# Fitting a nanobody to a small heat shock protein domain

How does a binder grip a surface made mostly of β-strands? The chosen site on this SHSP domain-containing protein from Pseudomonadota mixes greasy side chains, acidic groups and polar backbone. Covering hydrophobic surface is favorable, but burying a polar group without a partner is costly.

Target sequence: MRYRDPRAWMLAEAVEMLYSADQLQRQFFQIGHVDNAPCWEPPVDMYENEHELGLLIALPGVAPERFQVSLEAQAIVVRGERTFGASLGKGAILRLEIPYGRFERRIGLPDVGYEIADMQFENGCLRLHLEQRI

Starting nanobody: QVQLVESGGGLVQAGDSLRLSCAASGLTSTILGMGWFRQAPGREREFVASIRLRDGKTYGTDSVKGRFAISRDNAKNTMYLQMNSLKPEDTAVYYCAAGQVINNKFFPQYWGQGTQVTVSS

Co-folded model of the target and the binder:
């Protein structure tokens, strides 16, 4: 059921779909294996241009010294930890949706022979530029 | 496994030169930079200089600018720190490190055991 008339019914369906997608997204952030602890997987975009790859990895609230990037033969692995950073001390948590704790994401590459040419971290995103060498 | 072994430390007089070496083994494609840190007694470990392995670009702290030079022998996986015009305040344990480079800044992940440099007046 995608949408219906009247307008009010269609809006209620859209809101329910958005809530359902949000709950599923939260479940998927808890996938992975890290030293007997639950971990979450950062979302990733990947784009290709001839012999180059760009990756954009969402690491909201993570400091550069708190993550590490590894290059395998045909994969990039991003590991680290986002600490819970509530600043209120005495306050109650009303909503807690951004994943925290250990994270790990293994990102398969389309080919072998890539090397990391550059790493930039800005606006909570890790940007990797890979170049393929002969 | 990554192993870093420093050598070349010792006791010298103010104004002398020393060359530190760091022999590296087990470096993988995940190691993107190497560098030197130093720690004087009672002080925190501080950055001295680093080199990005892909292109050899170097960085150094202001207090050693013009006096220390970092370099690398790609064939032997050995990094050097040439220290000229040494001062008593350069007295410290010097550590070799290897790790990542993010936003052109060196982030160490692996450390050597350190080599003592003592500069007497």
């Amino acid at each position: 059921m995608r949408y219906r008339d009247p307008r009010a019914w269609m809006l209620a369906e859209a809101v329910e779909m958005l809530y359902s997608a949000d709950q599923l997204q939260r479940q998927f952030f808890q996938i992975g294996h890290v030293d007997n602890a639950p971990c979450w997987e950062p979302p990733v975009d990947m784009y290709e241009n001839e012999h180059e790859l760009g990756l954009l990895i969402a690491l909201p609230g993570v400091a550069p010294e708190r993550f590490q990037v590894s290059l395998e033969a045909q994969a990039i692995v991003v590991r680290g930890e986002r600490t819970f950073g509530a600043s209120l001390g005495k306050g109650a948590i009303l909503r807690l949706e951004i994943p925290y704790g250990r994270f790990e994401r293994r990102i398969g590459l389309p080919d072998v022979g890539y090397e990391i040419a550059d790493m930039q971290f800005e606006n909570g995103c890790l940007r990797l530029h890979l170049e393929q060498r002969i | 496994q990554v192993q870093l072994v420093e050598s070349g430390g010792g006791l010298v007089q103010a104004g002398d030169s020393l060359r530190l070496s760091c022999a590296a083994s087990g470096l993988t494609s995940t190691i993107l930079g190497m560098g030197w840190f130093r720690q004087a007694p009672g002080r925190e470990r501080e950055f001295v200089a680093s080199i990005r392995l892909r292109d050899g670009k170097t960085y150094g702290t202001d207090s050693v600018k013009g006096r220390f030079a970092i370099s690398r022998d790609n064939a032997k996986n050995t990094m050097y720190l040439q220290m000229n015009s040494l001062k008593p305040e350069d007295t410290a344990v010097y550590y070799c490190a290897a790790g990542q480079v993010i936003n052109n800044k060196f982030f160490p992940q692996y450390w050597g055991q350190g080599t003592q440099v003592t500069v007497s007046s």

All structures and binding effects here come from calculation, with no laboratory measurement behind them. Residues are numbered sequentially along each chain, without an antibody numbering scheme. Changes are always in the nanobody, and each candidate is built on and compared with the best design so far.

## 1. Position 100

Problem: In CDR3, Q100 hydrogen-bonds to the backbone of target F67 and V69 and rests against Q68. What does Q to W at position 100 do?

Solution: Predicted affinity is lower. Tryptophan lies against target F67, Q68, V69 and M119, but the hydrogen bonds disappear. Extra packing apparently cannot replace them.

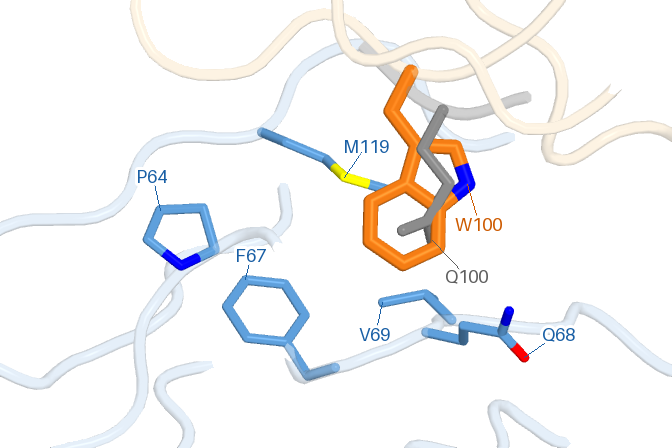
Q to W at position 100 near target F67 and V69, with the old side chain gray, the new one orange and target residues blue. Dashes in these pictures mark polar contacts in a single prediction; a bond that most other predictions lack is treated as absent in the text.

## 2. Positions 54, 102 and 109

Problem: R54 in CDR2 touches target A117 and forms a salt bridge with E131. I102 contacts target F67 and M119 through F121, while Q109 meets Q68. What follows from R to G at position 54, I to V at 102 and Q to N at 109?

Solution: Predicted binding is about the same, so the starting design stays. G54 has no lasting contact, V102 lets go of target Q120, and N109 still meets Q68. A new salt bridge from nanobody R52 to target D118 may offset the losses.

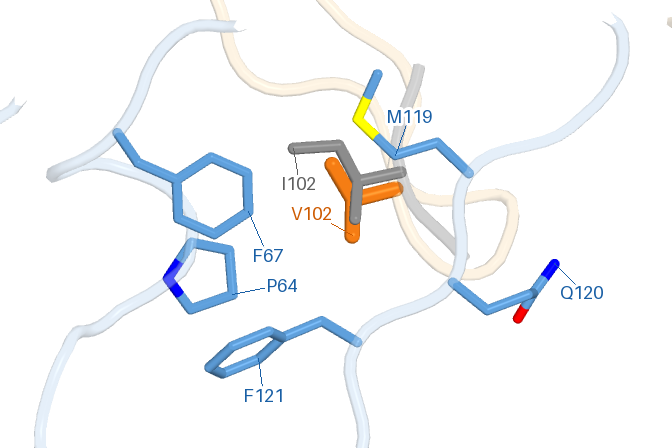
I to V at position 102, beside target F67, M119 and F121.

## 3. Position 54

Problem: Suppose R54, the partner of target E131, is replaced alone. How does R to W at position 54 fare?

Solution: It is a poorer predicted binder. The ring contacts target I116, A117 and M119, which seemingly fails to repay the lost salt bridge.

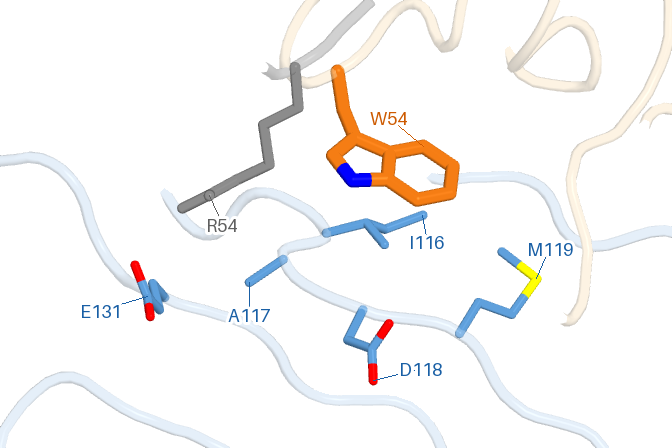
R to W at position 54, near target I116, A117 and E131.

## 4. Position 30

Problem: T30 in CDR1 sits against target S70 and L71. Does T to S at position 30, which removes a methyl group, matter?

Solution: The modelled interaction gets stronger, and S30 is carried forward. Serine still touches target S70 and now hydrogen-bonds to the L71 backbone. The unbranched side chain probably positions its hydroxyl more easily.

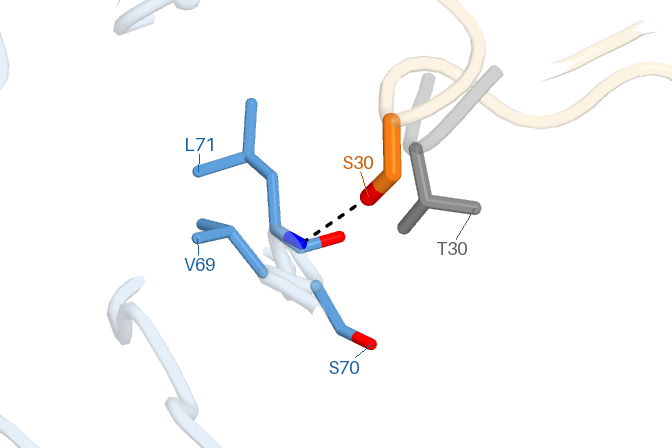
T to S at position 30, beside target S70 and L71.

## 5. Positions 54, 100 and 101

Problem: R54 now pairs with target E115 and E131, though it lies near the like-charged R133. Q100 bonds to the target backbone, and V101 grazes M119. What about R to I at position 54, Q to L at 100 and V to N at 101?

Solution: Predicted affinity is far lower, and no reliable binding arrangement emerges. Removing salt bridges and backbone bonds together is a plausible cause, but the changes cannot be separated.

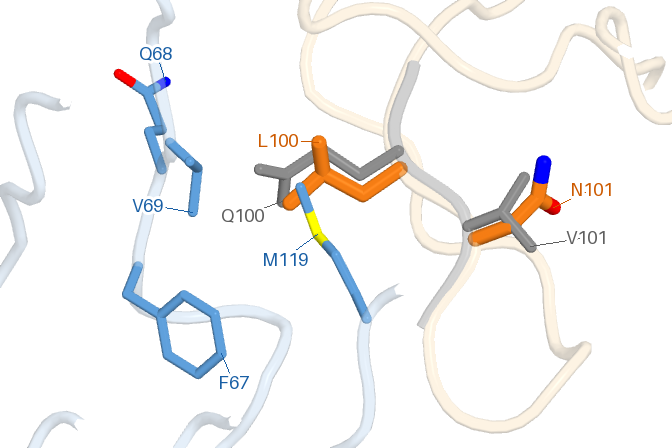
Q to L at position 100 and V to N at 101, near target F67, V69 and M119.

## 6. Position 102

Problem: I102 nestles against target F67, M119 and F121. Is I to L at position 102, a swap of isomers, noticeable?

Solution: The predicted effect is negative. Leucine also reaches target P64 and Q120, but nanobody Q100 loses its bond to F67. The different branching may nudge the loop out of place.

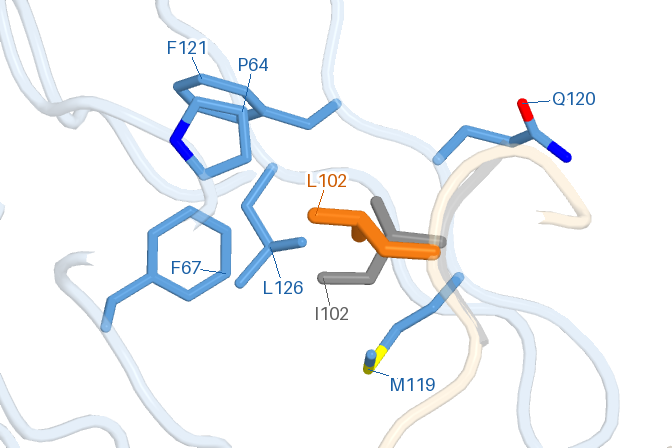
I to L at position 102, among target P64, F67, M119 and F121.

## 7. Position 32

Problem: L32 in CDR1 rests on target I116 and M119. What happens with L to K at position 32?

Solution: The modelled interaction gets much weaker. Lysine hydrogen-bonds to the target I116 backbone but gives up the hydrophobic packing, and nanobody S30 loses its contacts. A charge probably suits this greasy patch poorly.

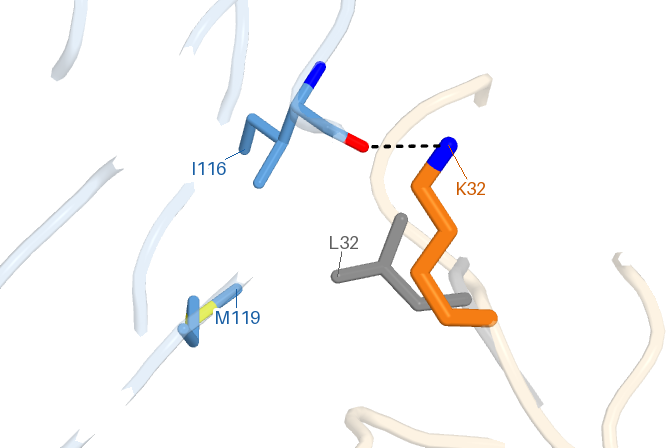
L to K at position 32, beside target I116 and M119.

## 8. Position 29

Problem: S29 only brushes target L71. What comes of S to T at position 29?

Solution: Predicted affinity is essentially unchanged, and S29 stays. Threonine touches target L71 and bonds to its backbone, so the contacts do not explain the flat result.

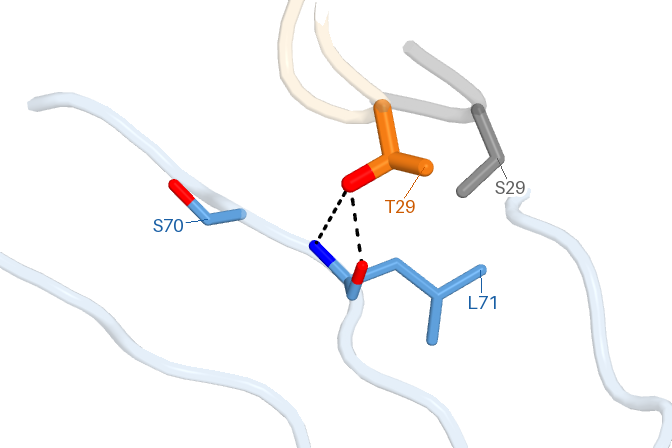
S to T at position 29, near target S70 and L71.

## 9. Position 102

Problem: Return to I102 and its neighbors, target F67, M119 and F121. What does I to V at position 102 do alone?

Solution: The predicted effect is neutral, and I102 stays. Valine keeps target F67 and M119 while trading F121 for Q120. Sharing isoleucine's β-branch may let it fit more comfortably than leucine.

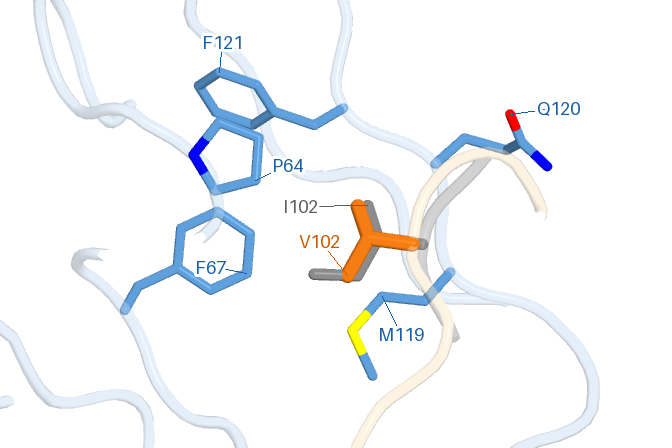
I to V at position 102, near target F67, M119 and Q120.

## 10. Position 107

Problem: F107 in CDR3 covers the helical target residues P64 and E65. How does F to P at position 107 turn out?

Solution: This candidate is a poorer predicted binder. Proline touches only P64, and the nanobody shifts, gaining contacts with target D118 but losing CDR1 contacts with S70, L71 and I116. The ring may help set the docking angle.

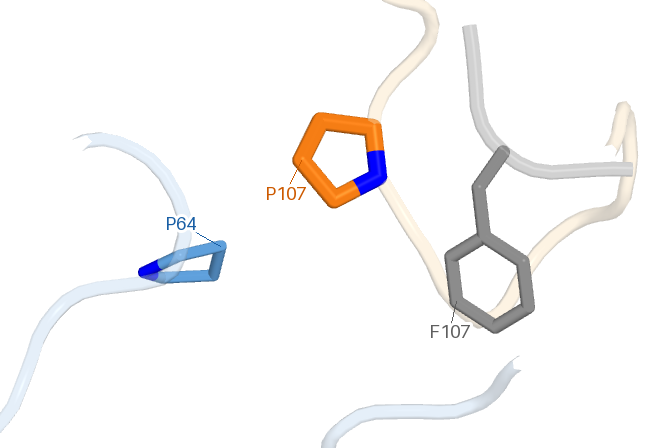
F to P at position 107, beside target P64.

## 11. Position 30

Problem: S30 touches target S70 and bonds to the L71 backbone. What is the effect of S to V at position 30?

Solution: Predicted affinity drops. Valine still meets S70 but has no hydroxyl to offer L71, a likely reason. Nanobody Q100 also loses its bond to target F67.

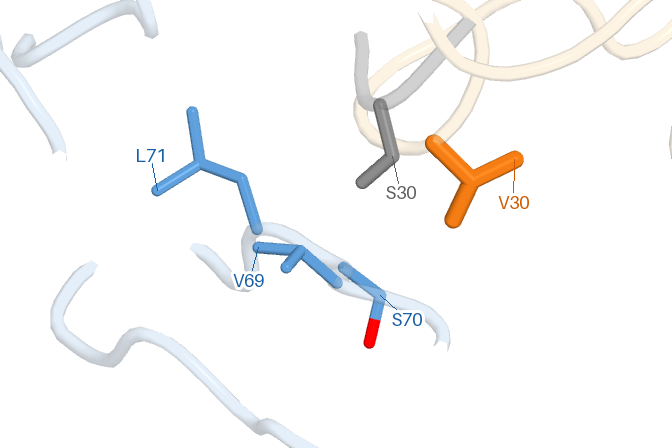
S to V at position 30, beside target S70 and L71.

## 12. Positions 32, 107 and 109

Problem: L32 contacts target I116 and M119, F107 covers P64 and E65, and Q109 meets Q68. What results from L to A at position 32, F to G at 107 and Q to H at 109?

Solution: The predicted effect is strongly negative, with no dependable placement on the target. Stripping hydrophobic bulk from separate loops may leave too little grip, though no single change can be blamed here.

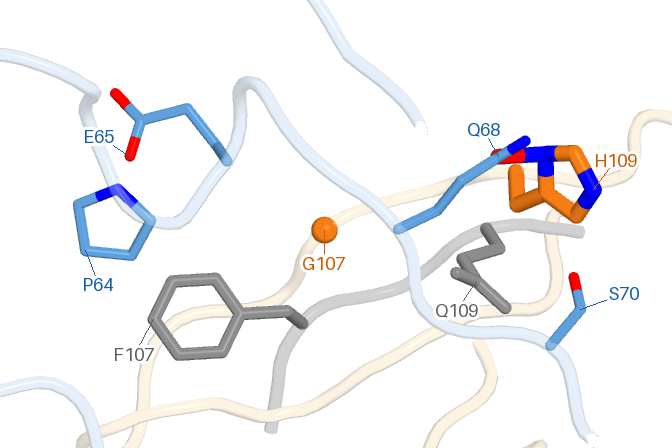
F to G at position 107 and Q to H at 109, near target P64, E65 and Q68.

## 13. Positions 100, 101 and 109

Problem: Q100 bonds to target F67 and V69, V101 skims M119, and Q109 touches Q68. How do Q to R at position 100, V to N at 101 and Q to N at 109 combine?

Solution: The modelled interaction weakens greatly. R100 bonds to target F67 alone, both asparagines make marginal contact, and nanobody L32 loses M119. Arginine may be unable to mimic glutamine's amide, which both donates and accepts hydrogen bonds, but its share is uncertain.

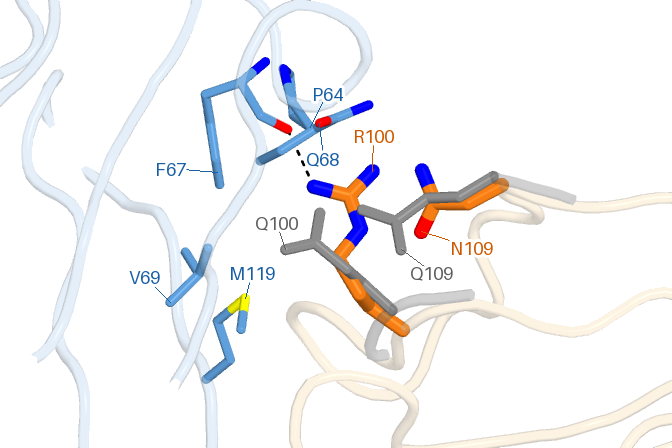
Q to R at position 100 and Q to N at 109, near target F67, Q68 and V69.

## 14. Positions 29, 102 and 103

Problem: S29 grazes target L71, and I102 contacts F67, M119 and F121. N103 pairs backbone to backbone with target M119, touches Q120 and bonds to the F121 backbone. What about S to G at position 29, I to D at 102 and N to I at 103?

Solution: Predicted affinity falls sharply, and the complex cannot be modelled with confidence. A charge among hydrophobic residues and the loss of asparagine's amide could each contribute.

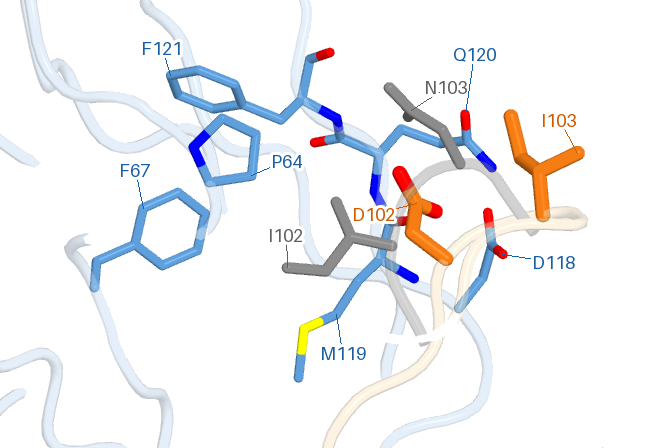
I to D at position 102 and N to I at 103, near target F67, M119 and F121.

## 15. Position 107

Problem: F107 lies over target P64 and E65. What does F to G at position 107 do by itself?

Solution: It makes a far poorer predicted binder, with no trustworthy docking. Glycine removes the side chain and loosens the loop, which may explain why it costs more than proline.

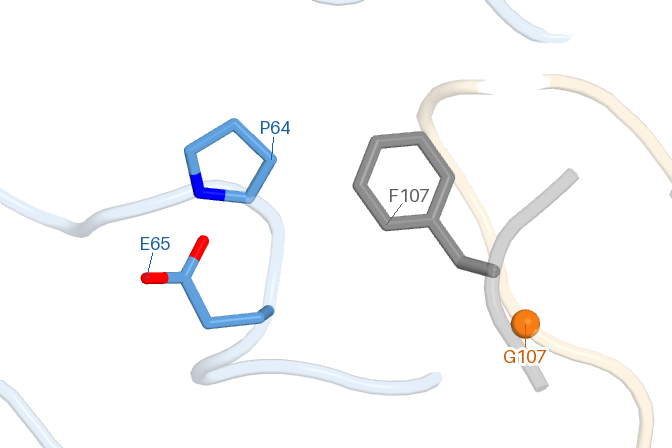
F to G at position 107, near target P64 and E65.

## 16. Position 32

Problem: L32 leans on target I116 and M119. How does the site respond to L to F at position 32?

Solution: Predicted affinity is higher, so F32 joins S30. The ring keeps those contacts and reaches target V69, probably filling the hydrophobic patch more fully. Nanobody S29 now pairs with the L71 backbone, while S30 gives up its bond there.

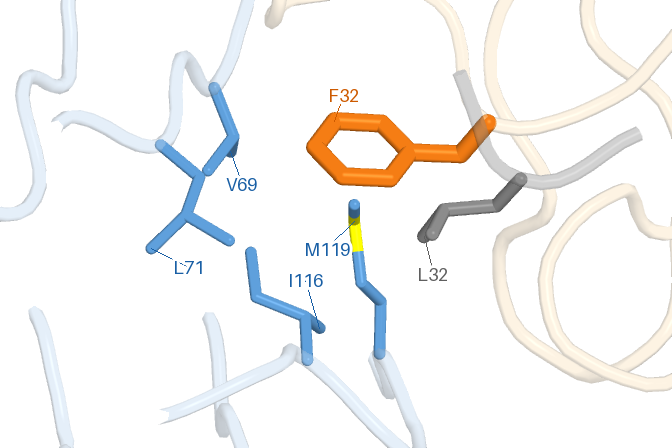
L to F at position 32, among target V69, L71, I116 and M119.

## 17. Positions 54, 101 and 106

Problem: R54 pairs with target E115 and E131 and touches A117. V101 hardly reaches M119, and F106 has no persistent target contact. What follows from R to F at position 54, V to N at 101 and F to L at 106?

Solution: The predicted effect is positive, and all three changes are kept. F54 spreads over target E115, I116, A117, E131 and R133, and nanobody F32 gains L71. N101 and L106 make little or no contact. Phenyl may fit here better than tryptophan's larger ring, but no candidate isolates it.

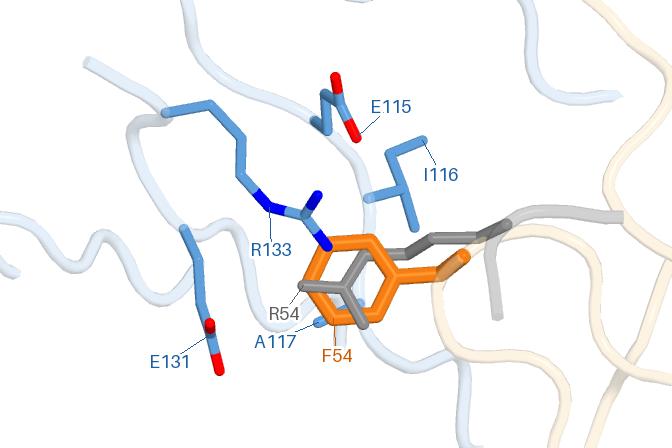
R to F at position 54, near target E115, A117, E131 and R133.

## 18. Positions 32, 100 and 101

Problem: F32 contacts target V69, L71, I116 and M119, Q100 bonds to F67 and V69, and N101 skims M119. What comes of F to L at position 32, Q to V at 100 and N to H at 101?

Solution: The modelled interaction gets far weaker, so these changes are dropped. L32 holds only target I116, V100 has no stable contact, and H101 remains peripheral. Reduced packing and lost backbone bonds probably both contribute.

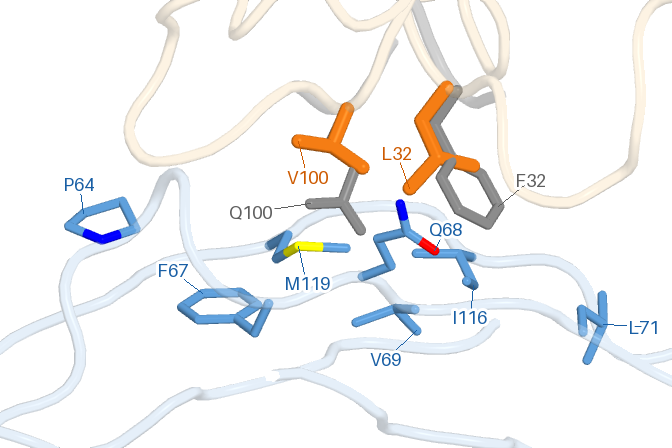
F to L at position 32 and Q to V at 100, near target F67, V69, I116 and M119.

## What this target wants

Candidate 17 is the best overall, a far better predicted binder than the start, with a confidently modelled interface. It carries S30, F32, F54, N101 and L106.

Final nanobody: QVQLVESGGGLVQAGDSLRLSCAASGLTSSIFGMGWFRQAPGREREFVASIRLFDGKTYGTDSVKGRFAISRDNAKNTMYLQMNSLKPEDTAVYYCAAGQNINNKLFPQYWGQGTQVTVSS

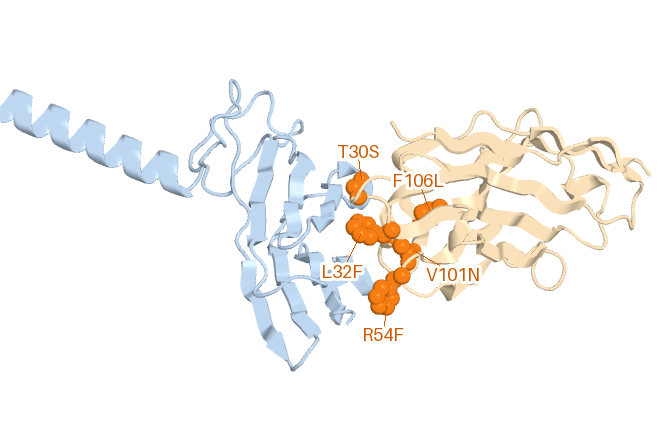
The final complex, with the target pale blue, the nanobody pale orange and side chains that differ from the start as orange spheres.

The predictions favor hydrophobic packing alongside hydrogen bonds to the target's backbone. Nanobody F32 covers target V69, L71, I116 and M119, while F107 covers P64 and E65. Position 102 suits isoleucine or valine against target F67 and M119. For the backbone bonds, the models favor Q100 at target F67 and V69, N103 at M119 and F121, and serines at 29 and 30 near L71. The evidence for N103 is less direct, as it is for F54, which packs beside the salt bridge from nanobody R52 to target D118.

The predictions argue against replacing Q100, removing the ring at 107, or using valine at 30, lysine at 32, tryptophan at 54 or leucine at 102. Added contact appears to be a poor trade when it costs a backbone hydrogen bond from Q100.